The surface that the binder covers on the gene 5.5 protein of Enterobacteria phage T3 is mostly helical, with aliphatic side chains lying among charged and polar ones. The binder is a nanobody of 123 residues. All structures and binding outcomes here are computed predictions, not laboratory measurements.

Target sequence: MAITKKFKVSFDVTLKLDSETEELMREKILDLAHRAGAGEEITPMDRELLVQALTRGPDGAAAFAVRQGIRNAVKEMFEETSDKSLLKLSPATVREVF

Starting nanobody: QWQLVESGGGLVQAGGSLRLSCTASGFDVGRYPFGWYRQTAGNEREWVAFILLGDTTLYADSVKGRFTISRDNAKNTVYLQMNSLKPEDTAVYYCAAIDPSPDSDSGKLEFYWGQGTPVTVSS

The predicted pose of the binder on its target:
Amino acid sequence: MAITKKFKVSFDVTLKLDSETEELMREKILDLAHRAGAGEEITPMDRELLVQALTRGPDGAAAFAVRQGIRNAVKEMFEETSDKSLLKLSPATVREVF
Amino acid sequence: QWQLVESGGGLVQAGGSLRLSCTASGFDVGRYPFGWYRQTAGNEREWVAFILLGDTTLYADSVKGRFTISRDNAKNTVYLQMNSLKPEDTAVYYCAAIDPSPDSDSGKLEFYWGQGTPVTVSS
Repeated sequence: MAITKKFKVSFDVTLKLDSETEELMREKILDLAHRAGAGEEITPMDRELLVQALTRGPDGAAAFAVRQGIRNAVKEMFEETSDKSLLKLSPATVREVF
Repeated sequence: QWQLVESGGGLVQAGGSLRLSCTASGFDVGRYPFGWYRQTAGNEREWVAFILLGDTTLYADSVKGRFTISRDNAKNTVYLQMNSLKPEDTAVYYCAAIDPSPDSDSGKLEFYWGQGTPVTVSS
């Protein structure tokens, strides 16, 4: 590697749950809680969503889903628009600001 | 060994109240999320309520406003106060301690269940 330069990109995202989206999240959490309690296997992503709901409440579950969605969207945009022979993207760091 | 013992179930008329207790031994109730589930014959267990670390509570829509989950760390006990009971609340009620540590092989949470306490709400 002859020359390496690193850049950091930051932007803020504000989550506002409307009542419809909040209800869909609650329904998903209820379904996961029901299936997990019945001994059914759930995907690792859905397991992490339920863990967030169990430890931080529905707001925590929503925040987790948004963080994962942002990570995926950034990865997909980078894969569609960049020359990967020249650029390497780290997984996005998404953290809640208080 | 971790054990949960439920009590307080029974027969009650619609509109009545019951308080279920779930007493833990072998671990502190304050260190884990807890849930109440219920099960009717031929159906899977249905989630009713959670109490989270930090004592935030969550409820299924069908019981919200009527049921209250709480914990008493000094008695090592989790409670479910059930008010305004309806015939559709008839079920066996189970307490669960939930360990959110991952199980890399199954993708499942670890649930530690009590034996269940039956509740019957008559018309």

Residues are numbered sequentially along each chain, not by an antibody scheme. Each mutant is made from the current lead, the best design so far. At first this is the starting nanobody, which cannot be placed reliably on the target.

## Mutant 1: D103G and G107T

Set against the current lead, the D103G/G107T mutant is about the same in predicted binding. The binder's CDR3 loses a negative charge and trades a flexible glycine at one position for a glycine at another. Its placement remains uncertain, and neither mutation is kept.

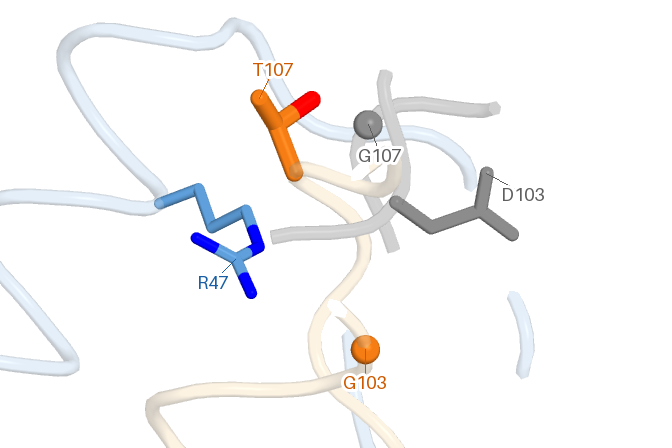
G107T and D103G near target R47, with the old binder laid onto the new pose, old side chains gray, new ones orange and target residues blue. The close-ups each come from a single predicted structure, whose polar contacts are dashed; the discussion ignores those that don't recur across predictions.

## Mutant 2: F50I and G107D

For F50I with G107D, predicted affinity is as poor as the lead's. CDR2 exchanges an aromatic ring for a smaller, branched side chain, and CDR3 gains a carboxylate. No dependable interface emerges, so the lead stands.

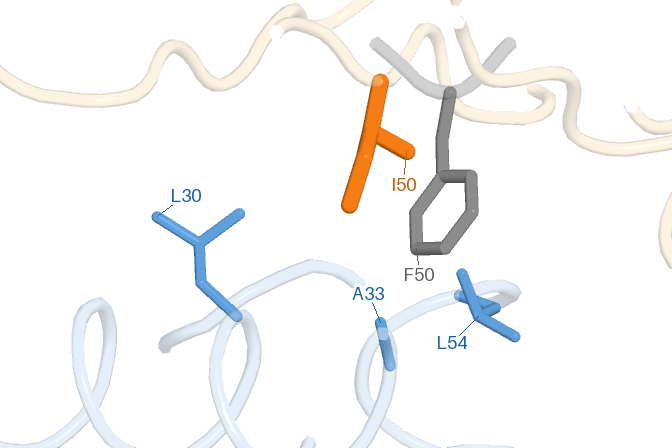
F50I with target L30, A33 and L54.

## Mutant 3: P100D and F111W

P100D and F111W are predicted to make the binder neither tighter nor looser. In CDR3, an acid replaces a rigid proline and an aromatic side chain grows. The binder still has no settled position, and both mutations are dropped.

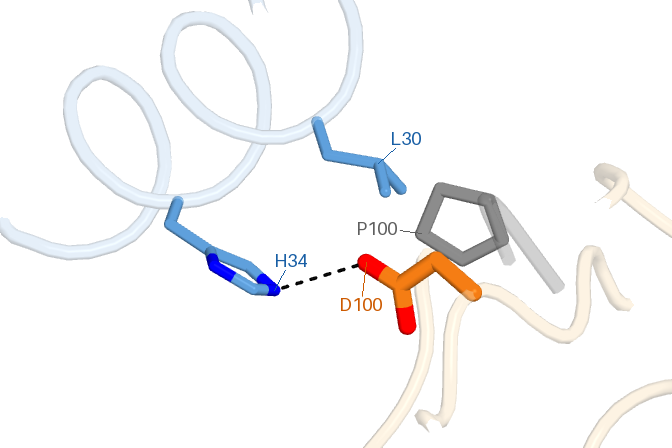
P100D with target L30 and H34, the old binder laid onto the new pose.

## Mutant 4: G107W and F111N

Once G107W and F111N are introduced, modelled binding is just as poor. The pair moves aromatic bulk to an earlier point in CDR3 and leaves a polar amide behind. It yields no trustworthy contacts and is set aside.

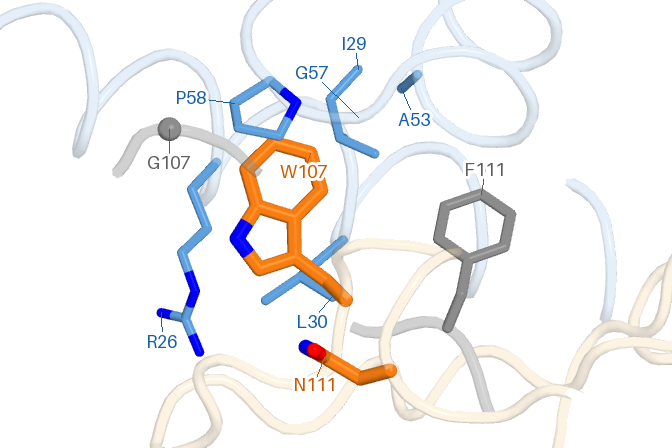
G107W and F111N in an overlay, with target R26, I29, L30, A53, G57 and P58.

## Mutant 5: I98W and G107M

With I98W and G107M in place, predicted binding stays at the same low level. Both enlarge the hydrophobic surface of CDR3, but such surface generally helps only where it fits a partner. No clear fit appears, and the lead is unchanged.

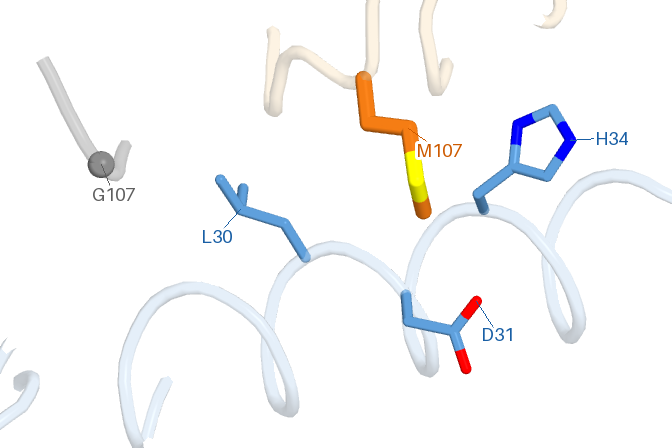
G107M in an overlay, with target L30, D31 and H34.

## Mutant 6: G54E

Against the target, the G54E mutant is predicted to perform as poorly as the lead. Glutamate adds charge to CDR2 and restricts its backbone more than glycine does. The docking remains unresolved, and the mutant is not retained.

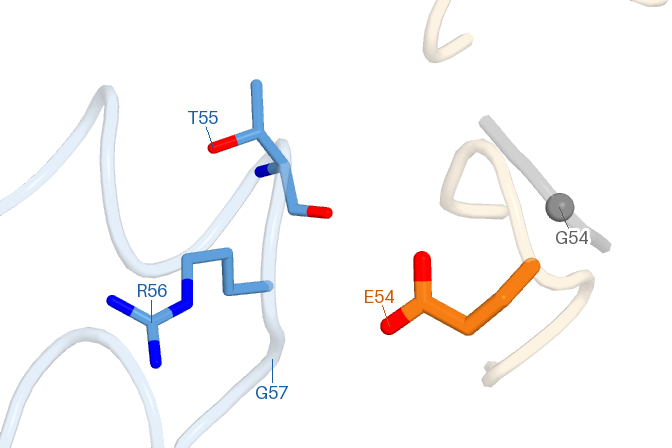
G54E with target T55, R56 and G57.

## Mutant 7: I98Y and K108H

Compared with the lead, the I98Y/K108H mutant shows equally poor computed binding. Polar rings replace an aliphatic side chain and a flexible cation in CDR3. No contacts can be assigned with confidence, and the lead stays.

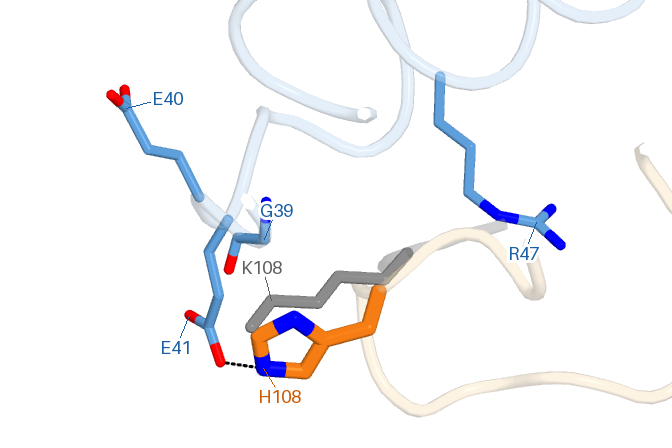
K108H with target G39, E40, E41 and R47.

## Mutant 8: S106H and G107W

For S106H with G107W, expected affinity is similarly low. Small neighbouring residues in CDR3 both become bulky rings, yet the binder finds no definite site. Neither is carried forward.

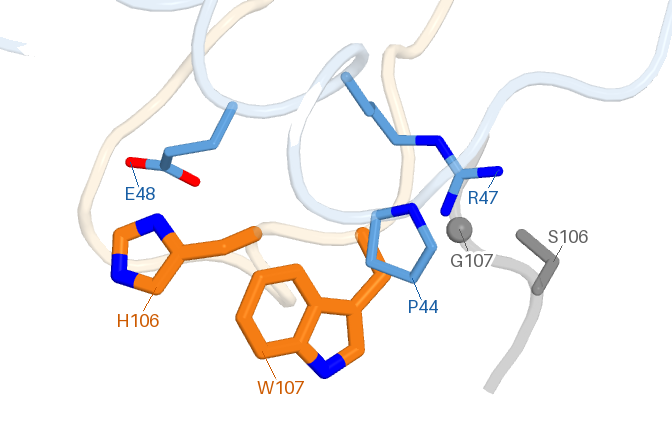
G107W and S106H in an overlay, with target P44, R47 and E48.

## Mutant 9: P102G and S106A

P102G and S106A are expected to leave binding no tighter or looser than the lead's. Glycine should loosen the CDR3 backbone, while alanine removes a hydroxyl. The complex remains ill defined, and the pair is discarded.

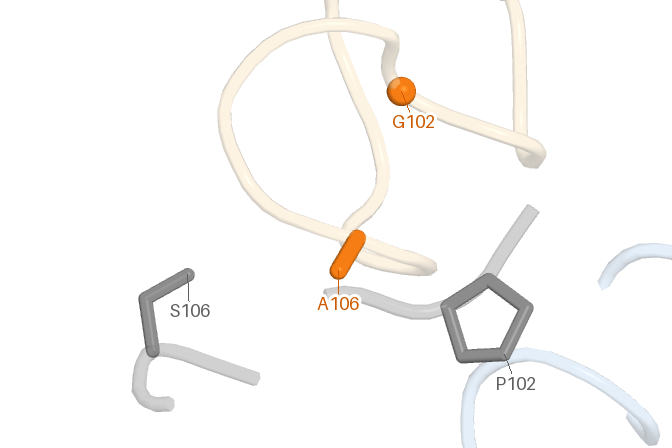
P102G and S106A in an overlay, with no target residue close enough to draw.

## Mutant 10: P100Q and G107T

Once P100Q and G107T are introduced, predicted binding is about the same. Both give CDR3 side chains capable of hydrogen bonding, but no reliable partners can be identified for them. The starting nanobody remains the lead.

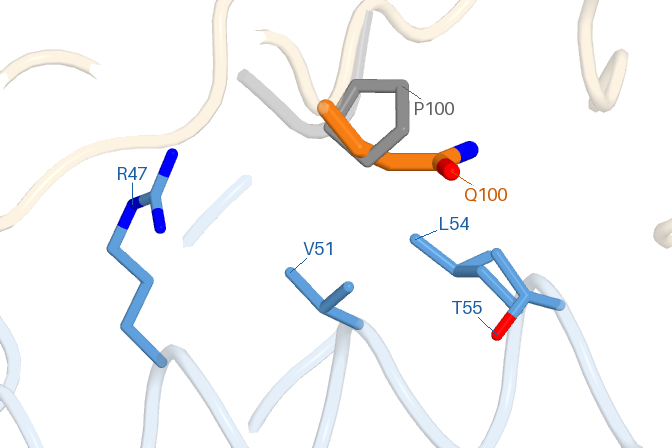
P100Q with target R47, V51, L54 and T55.

## Mutant 11: P33M

With P33M in place, computed binding stays poor. A long, flexible hydrophobic side chain replaces a compact ring in CDR1 without settling the binder's orientation. The proline is retained.

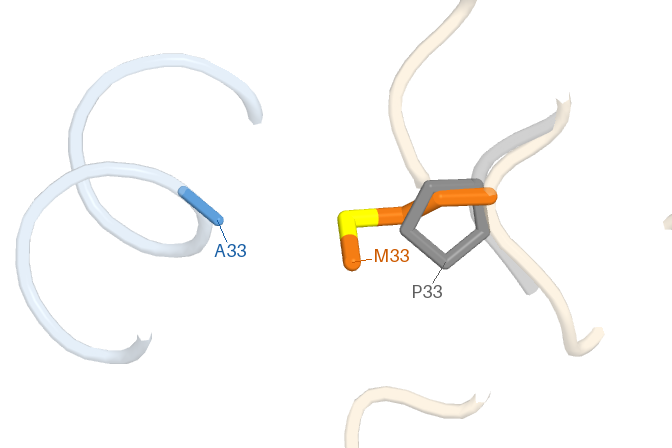
P33M in an overlay, with target A33.

## Mutant 12: I98L and G107Q

The I98L/G107Q mutant is predicted to perform on a par with the lead. One CDR3 mutation shifts a hydrophobic branch point and the other adds an amide. The placement is still doubtful, and neither is kept.

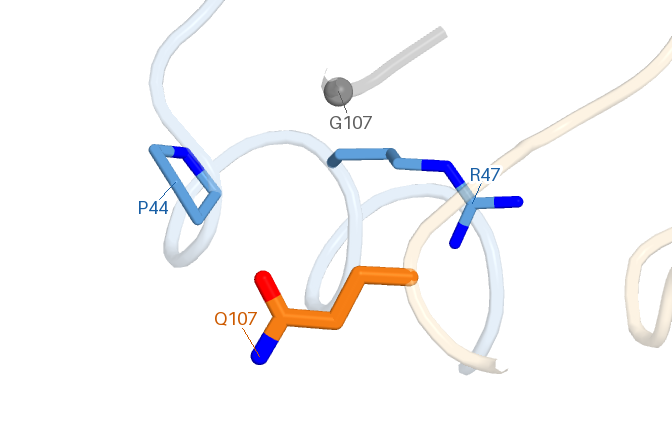
G107Q in an overlay, with target P44 and R47.

## Mutant 13: S106K and L109Q

Set against the lead, the S106K/L109Q mutant is just as poor in modelled binding. CDR3 gains a positive charge and loses a hydrophobic side chain. This more polar loop produces no credible interface, so the lead stands.

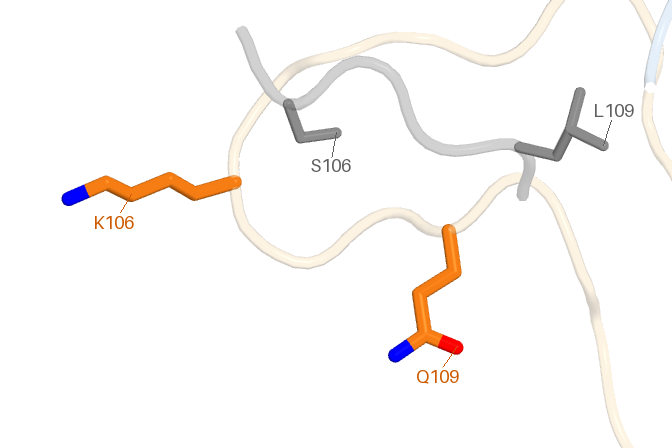
L109Q and S106K in an overlay, with no target residue close enough to draw.

## Mutant 14: L52S and P100I

For L52S with P100I, predicted affinity is far higher than the lead's. The previously unplaced binder now adopts a defined position. Its S52, in CDR2, rests against target L54, while its I100, in CDR3, contacts target V51 and L54.

Isoleucine plausibly suits this aliphatic helical patch better than proline or the polar aspartate and glutamine tried earlier. The small serine may let CDR2 approach where leucine would crowd it. Because the mutations arrive together, neither can take sole credit. Both are carried into the new lead.

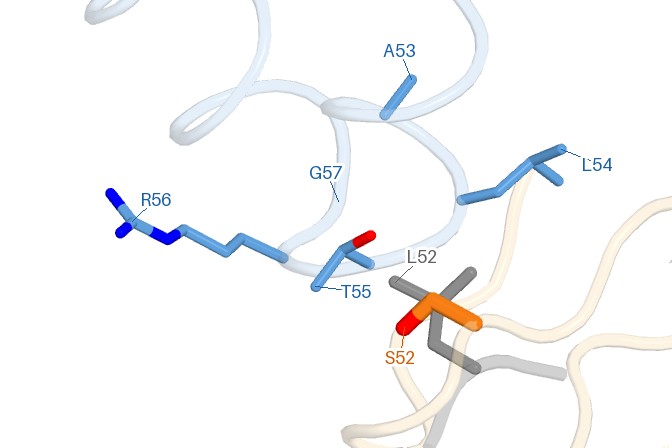
L52S with target A53, L54, T55, R56 and G57.

## Mutant 15: K108R

K108R is predicted to make the binder neither appreciably tighter nor looser. The CDR3 lysine has no persistent target contact, whereas arginine donates a hydrogen bond to the backbone of target G39 and lies against both G39 and E41.

Elsewhere, binder L58 gains contact with target P58, but binder E44 and L53 lose theirs with target H34 and T55, respectively. These gains and losses may cancel, so a new hydrogen bond need not mean a better design. The lead keeps K108.

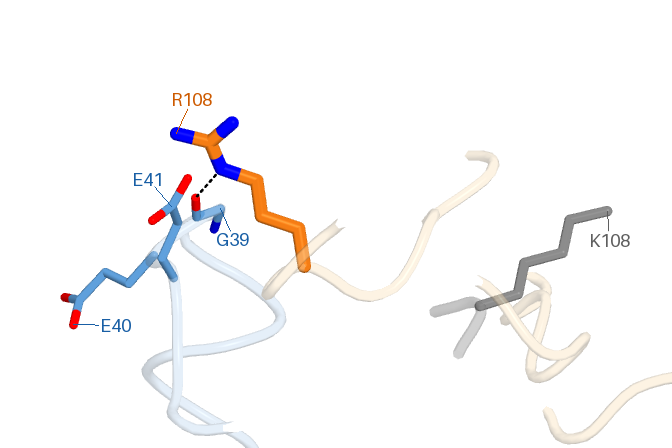
K108R in an overlay, with target G39, E40 and E41.

## Mutant 16: S52L and K108L

Once S52L and K108L are introduced, the nanobody becomes a far weaker binder in the prediction. The contact between binder S52 and target L54 disappears, along with any reliable placement of the complex.

Binder K108 has no lasting contact to lose and tolerates arginine, so the restored bulk at position 52 is the likelier cause. Harm from a hydrophobic residue at 108 cannot be excluded, however. Binder I100 is still present and evidently does not suffice in this mutant. Both mutations are rejected.

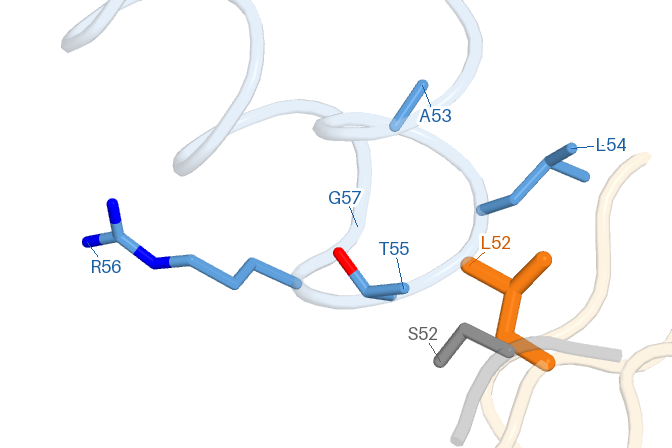
S52L with target A53, L54, T55, R56 and G57.

## Mutant 17: G54E and T56V

With G54E and T56V in place, predicted binding rises. In CDR2, G54 only grazes target T55, whereas E54 forms a backbone-to-backbone hydrogen bond with it and lies against target T55 and R56. Binder V56 keeps the threonine's contact with target G57 and also reaches target R56.

Binder S52 now touches target T55 and hydrogen-bonds to its backbone, and binder L58 meets target P58. A hydrogen bond from the backbone of binder R45 to target H34 is lost.

CDR2 appears to sit more closely around the end of the target helix. Glutamate may also complement the charge of target R56, although no salt bridge is seen. G54E alone does not help the starting nanobody, but that design has no defined interface, so the shares of the two mutations remain unknown. This mutant becomes the lead.

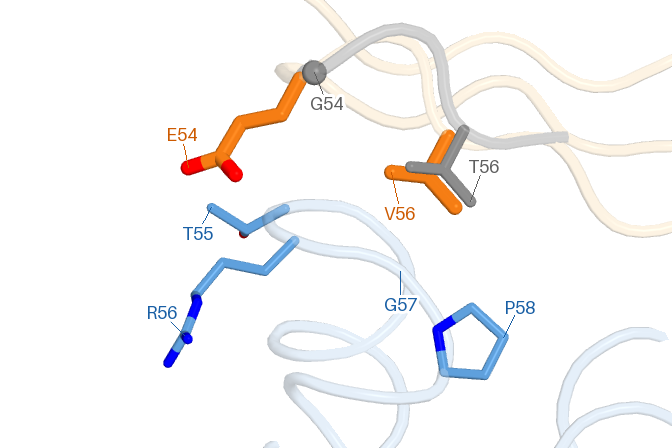
T56V and G54E with target T55, R56, G57 and P58.

## Mutant 18: S106A and G107T

Against the target, the S106A/G107T mutant is predicted to perform about as well as the lead. In CDR3, A106 loses the serine's faint contact with target E41. T107 gives up the glycine's backbone-to-backbone hydrogen bond with target I42, instead meeting target R47 and V51 and hydrogen-bonding to target E48.

Binder F50 shifts from target A33 to I29 and A53, and binder L109 gains target V51. Meanwhile binder E54 and V56 lose their packing against target T55 and R56, respectively. The interface seems to be rearranged for no net benefit, and the lead is unchanged.

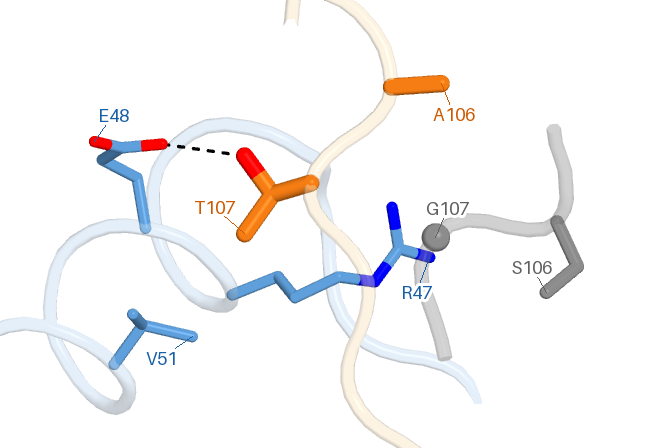
G107T and S106A in an overlay, with target R47, E48 and V51.

## Mutant 19: L58F

Set against the lead, the L58F mutant is slightly superior in predicted binding. The CDR2 leucine touches target I29, L30 and P58. Phenylalanine keeps target P58 and exchanges the others for target A53. An aromatic ring often sits well against proline, which may explain the small gain, though the contacts alone do not. The mutation is kept.

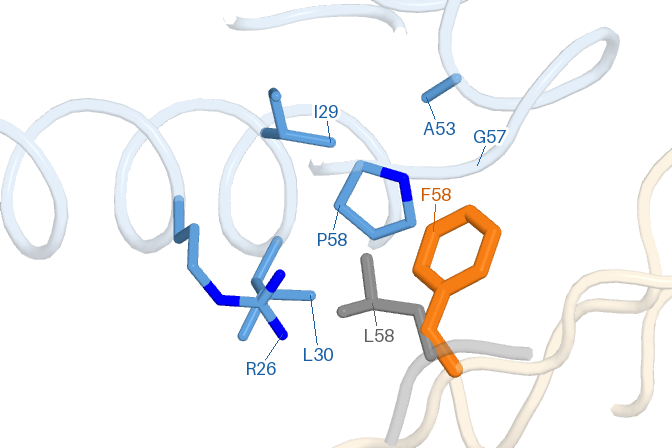
L58F with target R26, I29, L30, A53, G57 and P58.

## The final design and what the target favors

The best design carries L52S, G54E, T56V, L58F and P100I. It is predicted to bind far better than the starting nanobody, with moderate confidence in its interface.

Final sequence: QWQLVESGGGLVQAGGSLRLSCTASGFDVGRYPFGWYRQTAGNEREWVAFISLEDVTFYADSVKGRFTISRDNAKNTVYLQMNSLKPEDTAVYYCAAIDISPDSDSGKLEFYWGQGTPVTVSS

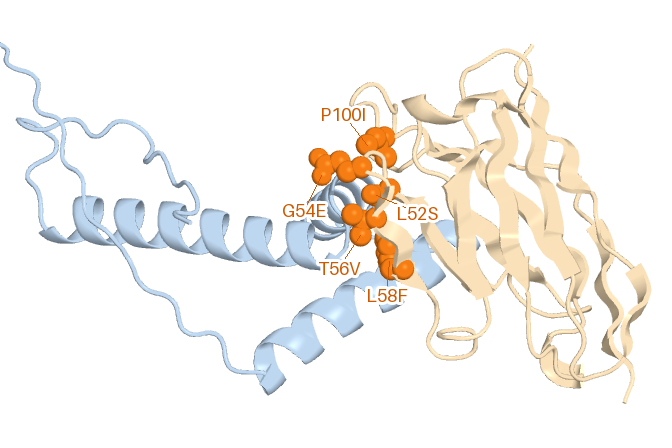
The whole final complex, with the target pale blue, the binder pale orange and side chains that differ from the start as orange spheres.

The predictions favor a largely hydrophobic surround for target L54, supplied by binder P33, F50, I98 and I100, the last also reaching target V51. The framework contributes as well: binder W47 covers target L30, A33 and H34, and binder Y37 hydrogen-bonds to the backbone of target A33. The binder's aromatic Y37, F111 and W113 lie over target G37. In CDR3, L109 meets target R47 and L50, while the backbones of binder S101 and G107 hydrogen-bond to that arginine. Most of these roles are read from the modelled structure rather than isolated by mutation.

Around target T55 to P58, the predictions favor a closely fitting CDR2. This means a small serine at binder position 52, backbone hydrogen bonds from 53 and 54, glutamate at 54 together with valine at 56, and, by a slight margin, phenylalanine at 58. They favor pairing that serine with an aliphatic isoleucine at 100, and show no benefit from the substitutions tried at binder positions 106 to 108. The combination to avoid is leucine at 52 and 108, with bulk at 52 the likelier liability.